# Shaping a minibinder around a tryptophan on an L domain-like protein

A tryptophan sits in a loop of this target, an L domain-like protein from a Marinimicrobia bacterium, offering a broad ring to lean against and an NH to hydrogen-bond with. Beside it runs a surface of strands bearing tyrosines and asparagines. All structures and binding effects described here come from computation rather than experiment.

Target sequence, possibly one domain of the protein: MLREITLWGKKFDIEKTQEIELSNINGFIPREIGLLENLIFLNLSRNNLEGEIPAELFKLKKINTINLSYNNLSGSIPKNLGELEKIISLNLQSNKIDGTIPQSIGNLKKLNYLNLSKNLITGNLPIEILKLKKIWYFNLSNNLLSGDVSPEIIDYFSRKRLPIQNLLNGNKIKINLA

Starting binder, 78 residues: MSLEVKFKNREEIALFVNIIMNSKFGLGPKKLVLDFFEEADGSDEEEEIFNKNLKKKAKDPKVGKYLEELIKELEKLR

Computed backbone of the complex, before any changes:
């Protein structure tokens, strides 16, 4: 029976670890992070992490906070994003993340805070964003997002009191008012 | 900490939330944001909820110290 794992040279008890906050680390996020089934809070912001976000991180059923901002993470957002049933706050700001926003984002019923700004994310804003009933803060600025924003999305931002500038600024998105 | 700051609207809270979530400080201040999101319902009362939670969290010496530093960061923007 494995009782501990080592991540970034530090030991973590698999059953007892609920919160991780680390600084001055480098390398990548190991897939073994997914073994910490009781993890609730992960803050690895402002480190020198690189490589891709492992899909195993998004299998953590109890996690409500993921902050990976201000690193050098790359690759796409794992498609199993929608499996984060309890996620409240997701911050991936200021990385090198690319690819598209997974449609499964609409499954995140508790999501209040989403910051994907300052990355290399492409494609259109998925219409599934309309399923986010609890969203309070939403920032996708400074990416490579494209396409036209539908009237339904514009209305959604207005009704949710979300600044549309957090979608439009620094992207390739056009608003078709016709 | 004697809490003298009250947030009057969502824009002020959003600035502070952004400062908190991007800070190098630990779990205490970030838990303020998480607790707020558990209680917020999108109504016009959310500012009152945030201010209540801020005052409560500021009484914890560890969290209060970090909140004071983060409020100083916010005051530079106001």
């Amino acid at each position: 029976m494995l009782r501990e794992i080592t991540l970034w040279g530090k030991k973590f008890d698999i059953e007892k670890t609920q919160e991780i906050e680390l600084s001055n680390i480098n390398g990548f996020i190991p897939r073994e992070i997914g073994l910490l089934e009781n993890l609730i809070f992960l803050n690895l912001s402002r480190n020198n992490l690189e490589g891709e976000i492992p899909a195993e991180l998004f299998k953590l059923k109890k996690i409500n906070t993921i902050n990976l901002s201000y690193n050098n993470l790359s690759g796409s957002i794992p498609k199993n994003l929608g499996e984060l049933e309890k996620i409240i706050s997701l911050n991936l700001q200021s990385n090198k993340i690319d690819g598209t926003i997974p449609q499964s984002i609409g499954n995140l019923k508790k999501l209040n805070y989403l910051n994907l700004s300052k990355n290399l994310i492409t494609g259109n804003l998925p219409i599934e964003i309309l399923k986010l009933k609890k969203i309070w803060y939403f920032n996708l600025s400074n990416n490579l997002l494209s396409g036209d924003v539908s009237p339904e999305i514009i209305d959604y931002f207005s009704r949710k009191r979300l600044p549309i500038q957090n979608l439009l600024n620094g992207n390739k998105i056009k608003i078709n008012l016709a | 900490m004697s809490l003298e700051v009250k947030f009057k609207n969502r824009e002020e809270i959003a600035l502070f939330v952004n400062i908190i979530m991007n800070s190098k400080f630990g779990l205490g201040p970030k838990k303020l944001v998480l607790d707020f999101f558990e209680e917020a319902d999108g109504s016009d009362e959310e500012e009152e909820i945030f201010n209540k939670n801020l005052k409560k969290k500021a009484k914890d010496p560890k969290v209060g110290k970090y909140l004071e530093e983060l409020i100083k960061e916010l005051e530079k923007l106001r």

The binder initially surrounds target Trp136 with Arg10, Ile13, Ala14 and Val17 from helix 1, Phe36 and Phe37 from helix 2, and Glu46 from helix 3. Each mutant carries several swaps in the binder and is compared with the baseline, the best design so far.

## Around target Trp136 and Arg161

In this binder, S23T, E38F and E47A are predicted to reduce binding sharply. Binder Ser23 only grazes target Ser45, Glu38 has no stable partner, and Glu47 forms a salt bridge with target Arg161. Alanine cannot keep that bridge, but the mutant has no reliable modelled placement, so the cause remains open.

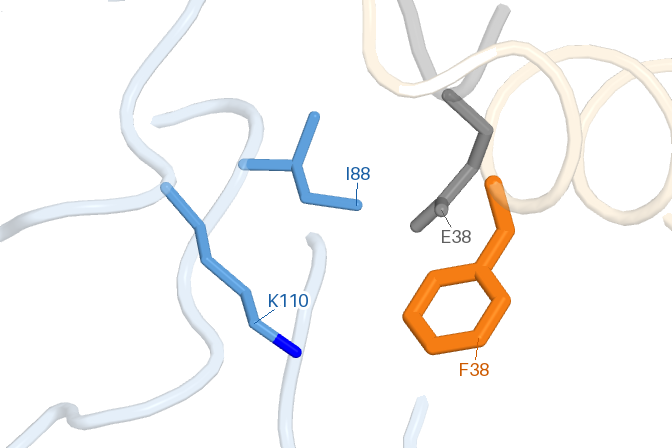
E38F near target Ile88 and Lys110, with the old side chain gray, the new one orange and target residues blue. The close-ups each come from a single predicted structure, whose polar contacts are dashed; the discussion ignores those that don't recur across predictions.

Trying R10V, L34Q and E46W makes binding drop steeply, per the model. Binder Arg10 lies against target Trp136 and Arg161 and hydrogen-bonds to the Lys160 backbone. Binder Glu46 hydrogen-bonds to Trp136 and pairs with Arg161, while Leu34 touches target Ile88. No dependable complex emerges, plausibly because the swaps remove polar anchors and make a greasy contact polar.

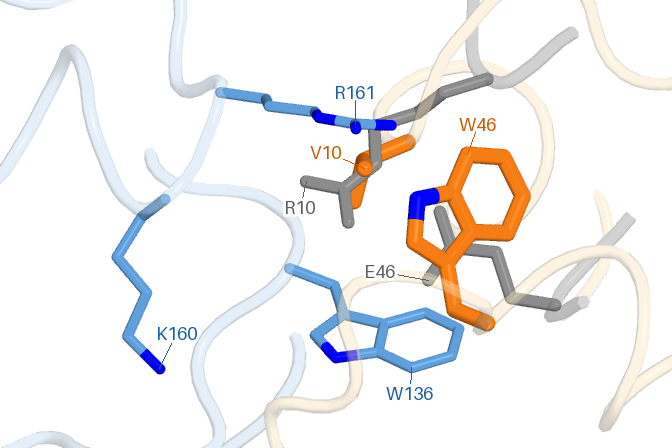
R10V and E46W beside target Trp136, Lys160 and Arg161.

The expected effect of R10Q, E38M and E46K on affinity is strongly detrimental. Glutamine is shorter than arginine and uncharged, and lysine puts a positive charge where glutamate complemented target Arg161. Repulsion is a reasonable suspect, though the mutant's position is too uncertain to confirm it.

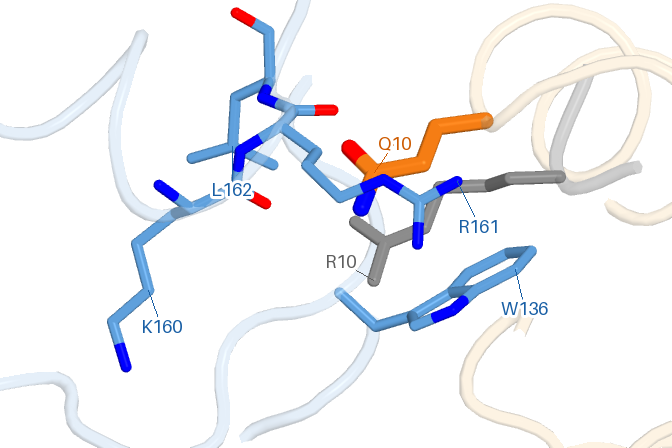
R10Q, laid onto the baseline pose, with target Trp136, Lys160, Arg161 and Leu162.

## The strands and the helices facing them

Under N18D, F25P and K30Y, the interface is predicted to become much stronger. Binder Asn18 hardly reaches the target, whereas Asp18 hydrogen-bonds to target Tyr113, Asn115 and Tyr137. A carboxylate suits this cluster of hydroxyl and amide donors.

Binder Tyr30 gives up the lysine's salt bridge with target Glu21, but rests on Phe41 and Thr65 and hydrogen-bonds to Asn43 and Asn67. Pro25 loses the phenylalanine's faint contacts. Positions 18 and 30 probably explain the gain, though neither is tested alone. All three swaps enter the baseline.

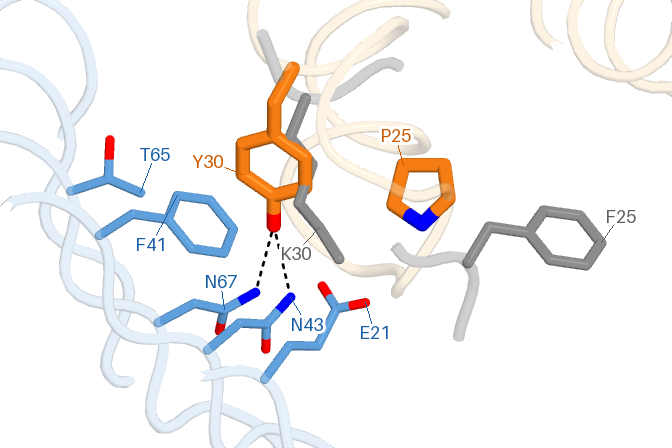
K30Y and F25P with target Glu21, Phe41, Asn43, Thr65 and Asn67.

Compared with the baseline, R10I, M21I and F37T produce far looser predicted binding. Binder Met21 touches target Tyr113 while its backbone bonds to Asn67 and Asn91, and Phe37 covers target Asn112, Tyr113 and Trp136. Shorter, branched side chains may fail to reach these surfaces, and Ile10 cannot supply arginine's side-chain hydrogen bonds. The model finds no convincing arrangement.

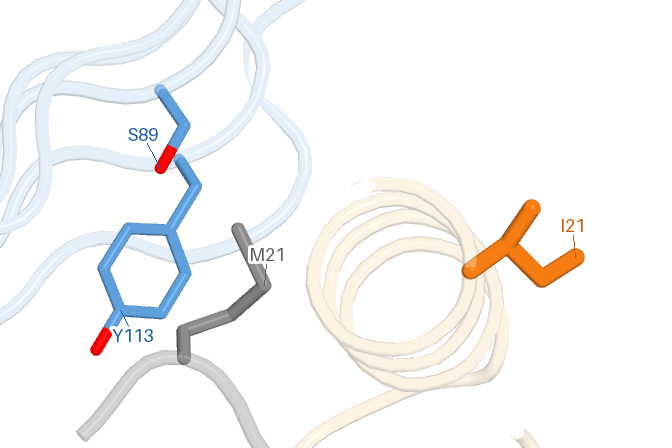
M21I, laid onto the baseline pose, near target Ser89 and Tyr113.

In this binder, M21L, V33L and F37G greatly reduce computed binding. Binder Val33 has no lasting target contact, and leucine keeps position 21 hydrophobic. Glycine, however, deletes the ring at 37 and tends to destabilize helices. It is the likeliest culprit, but without a trustworthy complex this is only an inference.

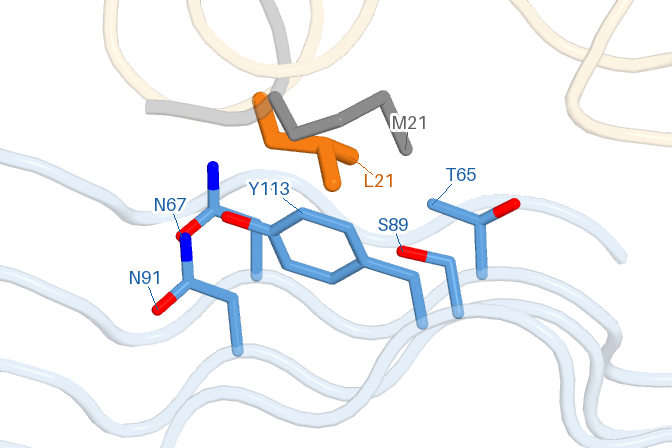
M21L near target Thr65, Asn67, Ser89, Asn91 and Tyr113.

Trying L27F, L34F and F36H lowers modelled binding. Binder Leu27 touches target Glu19 and Phe41, while Phe27 keeps only Phe41. Phe34 extends from target Ile88 to Ser89, and His36 still meets Trp136, with a smaller, more polar ring. The cost may lie at 27 or 36.

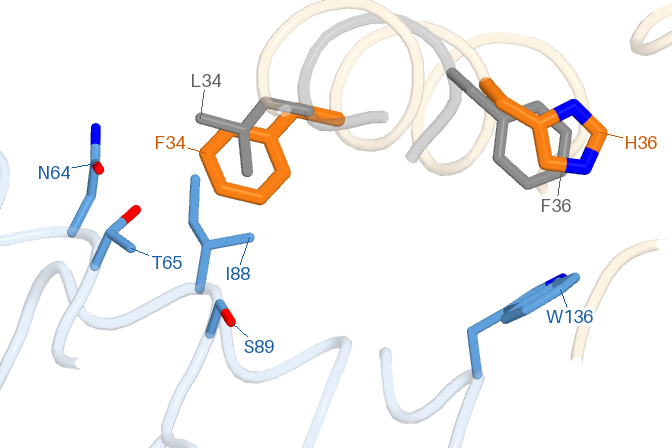
L34F and F36H with target Asn64, Thr65, Ile88, Ser89 and Trp136.

For N22S, L27Y and Y30K, the predicted effect on affinity is detrimental. Binder Ser22 keeps the asparagine's hydrogen bond to target Asn91 and adds Tyr113, but loses Arg46 and Gln93. Tyr27 has no settled contact. Lys30 recovers the bridge to target Glu21 while surrendering Thr65, Asn43 and Asn67, which suggests that the bridge is a poor trade for tyrosine's fit.

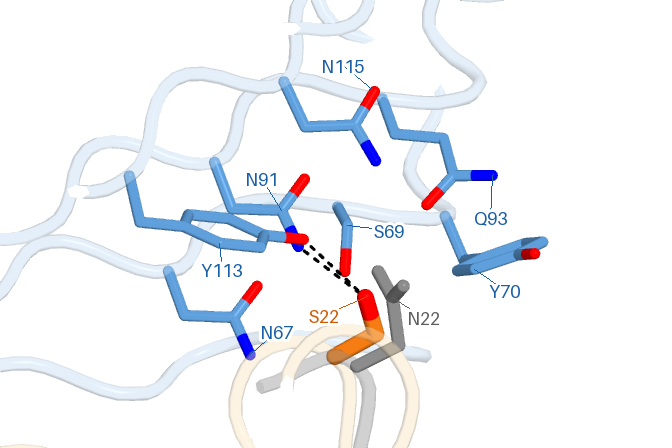
N22S among target Asn67, Tyr70, Asn91, Gln93, Tyr113 and their neighbors.

Under N22S and L34F, the interface is expected to become stronger. Here binder Ser22 preserves the asparagine's hydrogen bonds to target Asn91 and Gln93, along with the backbone bond to Arg46. Phe34 again covers target Ile88 and Ser89, and that broader coverage may help. Both swaps join the baseline. Each has already appeared in a mutant predicted to bind less well, so a losing combination can hide a usable swap.

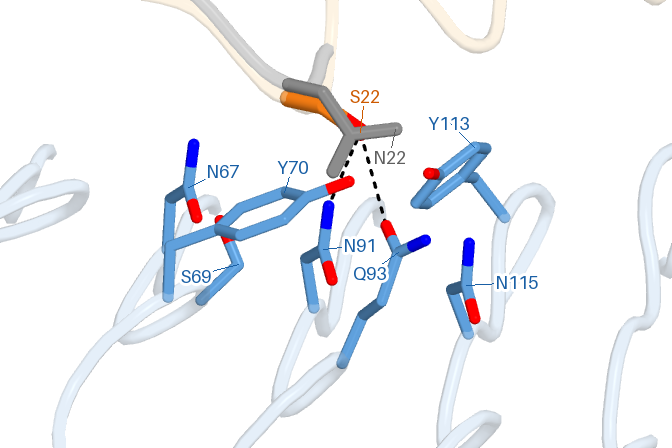
N22S with target Asn67, Ser69, Tyr70, Asn91, Gln93, Tyr113 and Asn115.

## Helix 2 and the tryptophan pocket

Against the baseline, F37V and E46I produce much looser predicted binding. Binder Val37 still touches target Asn112 and Trp136 but misses Tyr113. Ile46 touches Trp136, yet can neither hydrogen-bond to it nor pair with Arg161. The binder shifts, and its Met21 and Ser22 lose their bonds to target Asn91. A salt bridge from binder Glu47 to Arg161 evidently does not compensate.

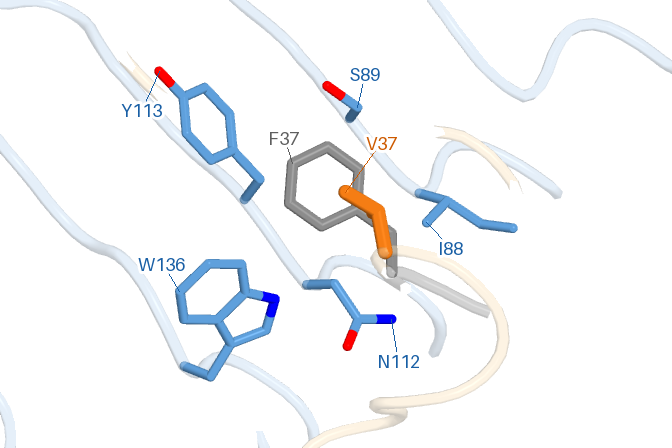
F37V, with the old binder laid onto the new pose, near target Ile88, Ser89, Asn112, Tyr113 and Trp136.

In this binder, G26E, F37Y and E47S are predicted to reduce binding severely, leaving no credible placement. Binder Gly26 lies close to target Glu21, so a glutamate there could be repelled. Tyr37 keeps the ring but adds a hydroxyl that may not fit beside target Trp136. Binder Glu47 only brushes Arg161 in this baseline, making it a weaker suspect.

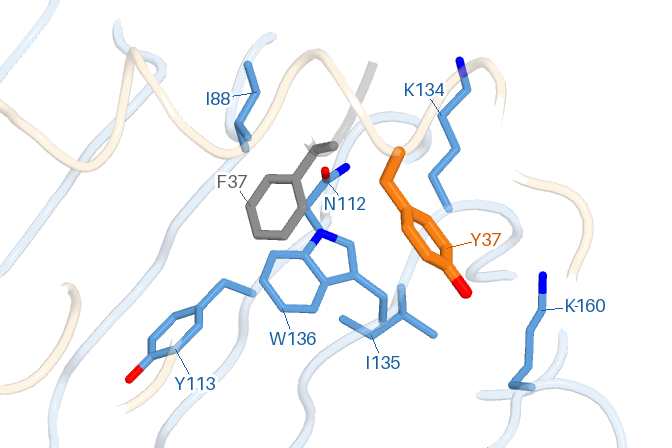
F37Y with target Ile88, Asn112, Tyr113, Lys134, Ile135, Trp136 and Lys160.

Trying L27Y, Y30R and F34L causes a large fall in binding, per the model. Binder Tyr27 again finds no stable partner, and Leu34 retreats to target Ile88 alone. Arg30 hydrogen-bonds to target Asn64 and Thr65, abandoning Phe41, Asn43 and Asn67. The binder moves, and its Asp18 loses target Asn115 and Tyr137 while gaining Asn91. Changes in helix 2 can apparently unseat helix 1.

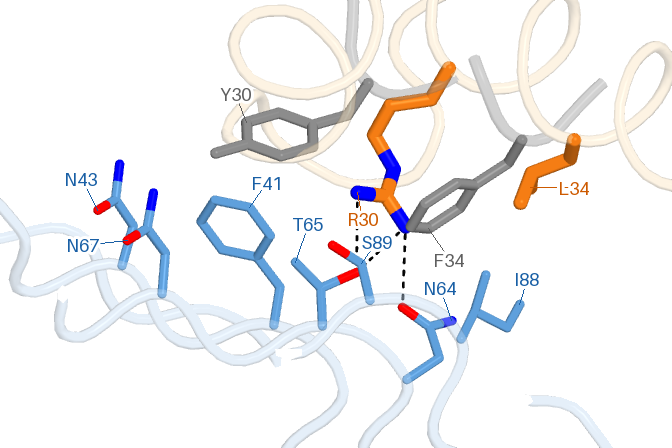
Y30R and F34L with target Phe41, Asn43, Asn64, Thr65, Asn67, Ile88 and Ser89.

## The binder's first loop and its flanking helices

The computed effect of P25G, L32M and K65R on affinity is beneficial. Binder positions 32 and 65 make no sustained target contact before or after, and Gly25 just skims target Glu21. Next door, the Gly26 backbone gains a hydrogen bond to Glu21, perhaps because the loop is freer without proline. Binder Glu46 also settles against target Trp136, but Ser22 loses target Arg46 and Gln93, and Val17 loses Tyr113. The contacts do not clearly explain the gain. All three swaps carry forward.

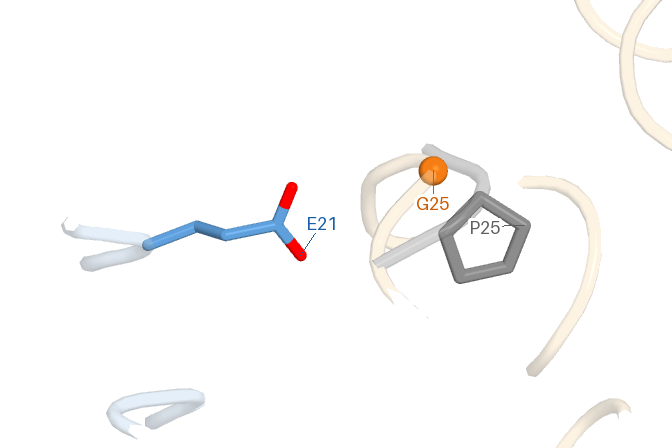
P25G beside target Glu21.

Under S23N, K24M and L27F, the modelled interface becomes weaker. Binder Asn23 keeps the backbone bond to target Asn43. Binder Lys24 lies along target Glu21, Asn43 and Ser45, hydrogen-bonding to target Ser23 and the backbones of Leu22 and Ser45. Methionine has no amine to donate those bonds and retains only the Glu21 contact. Phe27 once more loses target Glu19. Both losses could contribute.

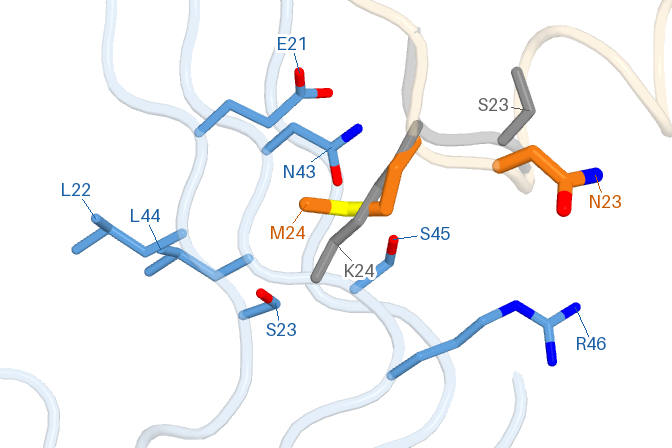
K24M and S23N with target Glu21, Leu22, Ser23, Asn43, Leu44, Ser45 and Arg46.

Relative to the baseline, R10F, S22E and F37N produce far looser predicted binding. Phe10 cannot replace arginine's hydrogen bonds to the backbones of target Trp136, Lys160 and Arg161. Glu22 brings bulk and charge where serine bonds to target Asn91, and Asn37 removes a ring beside Trp136. The complex is too uncertain to separate these effects.

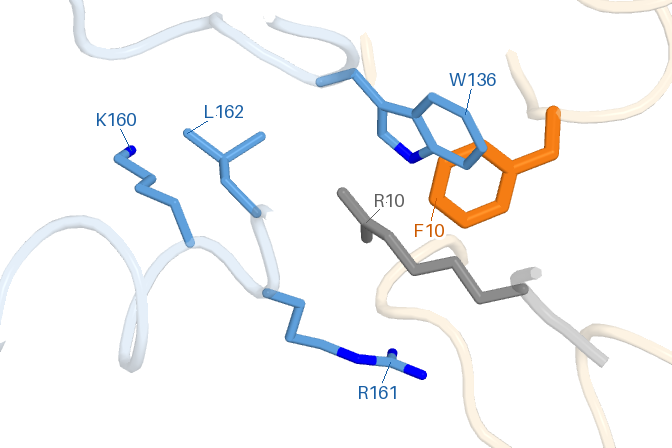
R10F, laid onto the baseline pose, with target Trp136, Lys160, Arg161 and Leu162.

## What this target wants

The best design carries N18D, N22S, F25G, K30Y, L32M, L34F and K65R. It has a confidently modelled interface and is predicted to bind much better than the start.

Its sequence: MSLEVKFKNREEIALFVDIIMSSKGGLGPYKMVFDFFEEADGSDEEEEIFNKNLKKKAKDPKVGRYLEELIKELEKLR

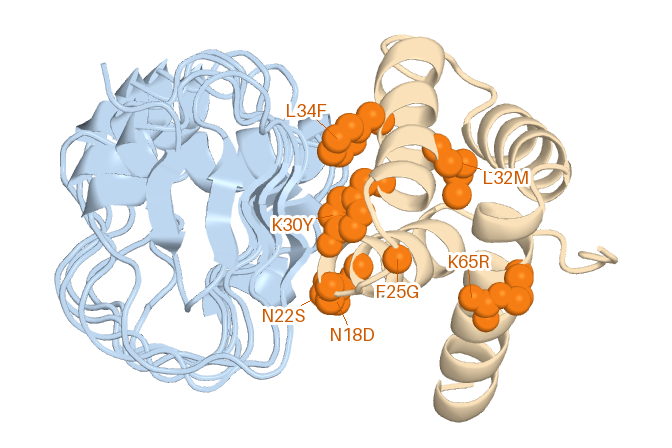
The whole final complex, with the target pale blue, the binder pale orange and side chains that differ from the start as orange spheres.

The predictions favor enclosing target Trp136 with nonpolar binder side chains at 13, 14 and 17 and phenylalanines at 36 and 37. At the rim, they favor Arg10 bonding to the target backbone, despite the like charge of Arg161 nearby, and Glu46 engaging both Trp136 and Arg161. Every mutant altering 10, 37 or 46 fares far worse in the model, though always with other swaps present.

Across the strands, the favored binder offers a carboxylate at 18 to target Tyr113, Asn115 and Tyr137, with Met21 against Tyr113 and a small polar residue at 22 for Asn91. Tyr30 combines a ring for target Phe41 with a hydroxyl for Asn43 and Asn67, and Phe34 covers Ile88 and Ser89. Near target Glu21, the preferred loop has Lys24 and glycines at 25 and 26, followed by Leu27.

The predictions discourage aromatic rings at 27, a positive charge at 30 or 46, methionine at 24, and replacing Arg10 or Phe37, even when the substitute looks chemically similar.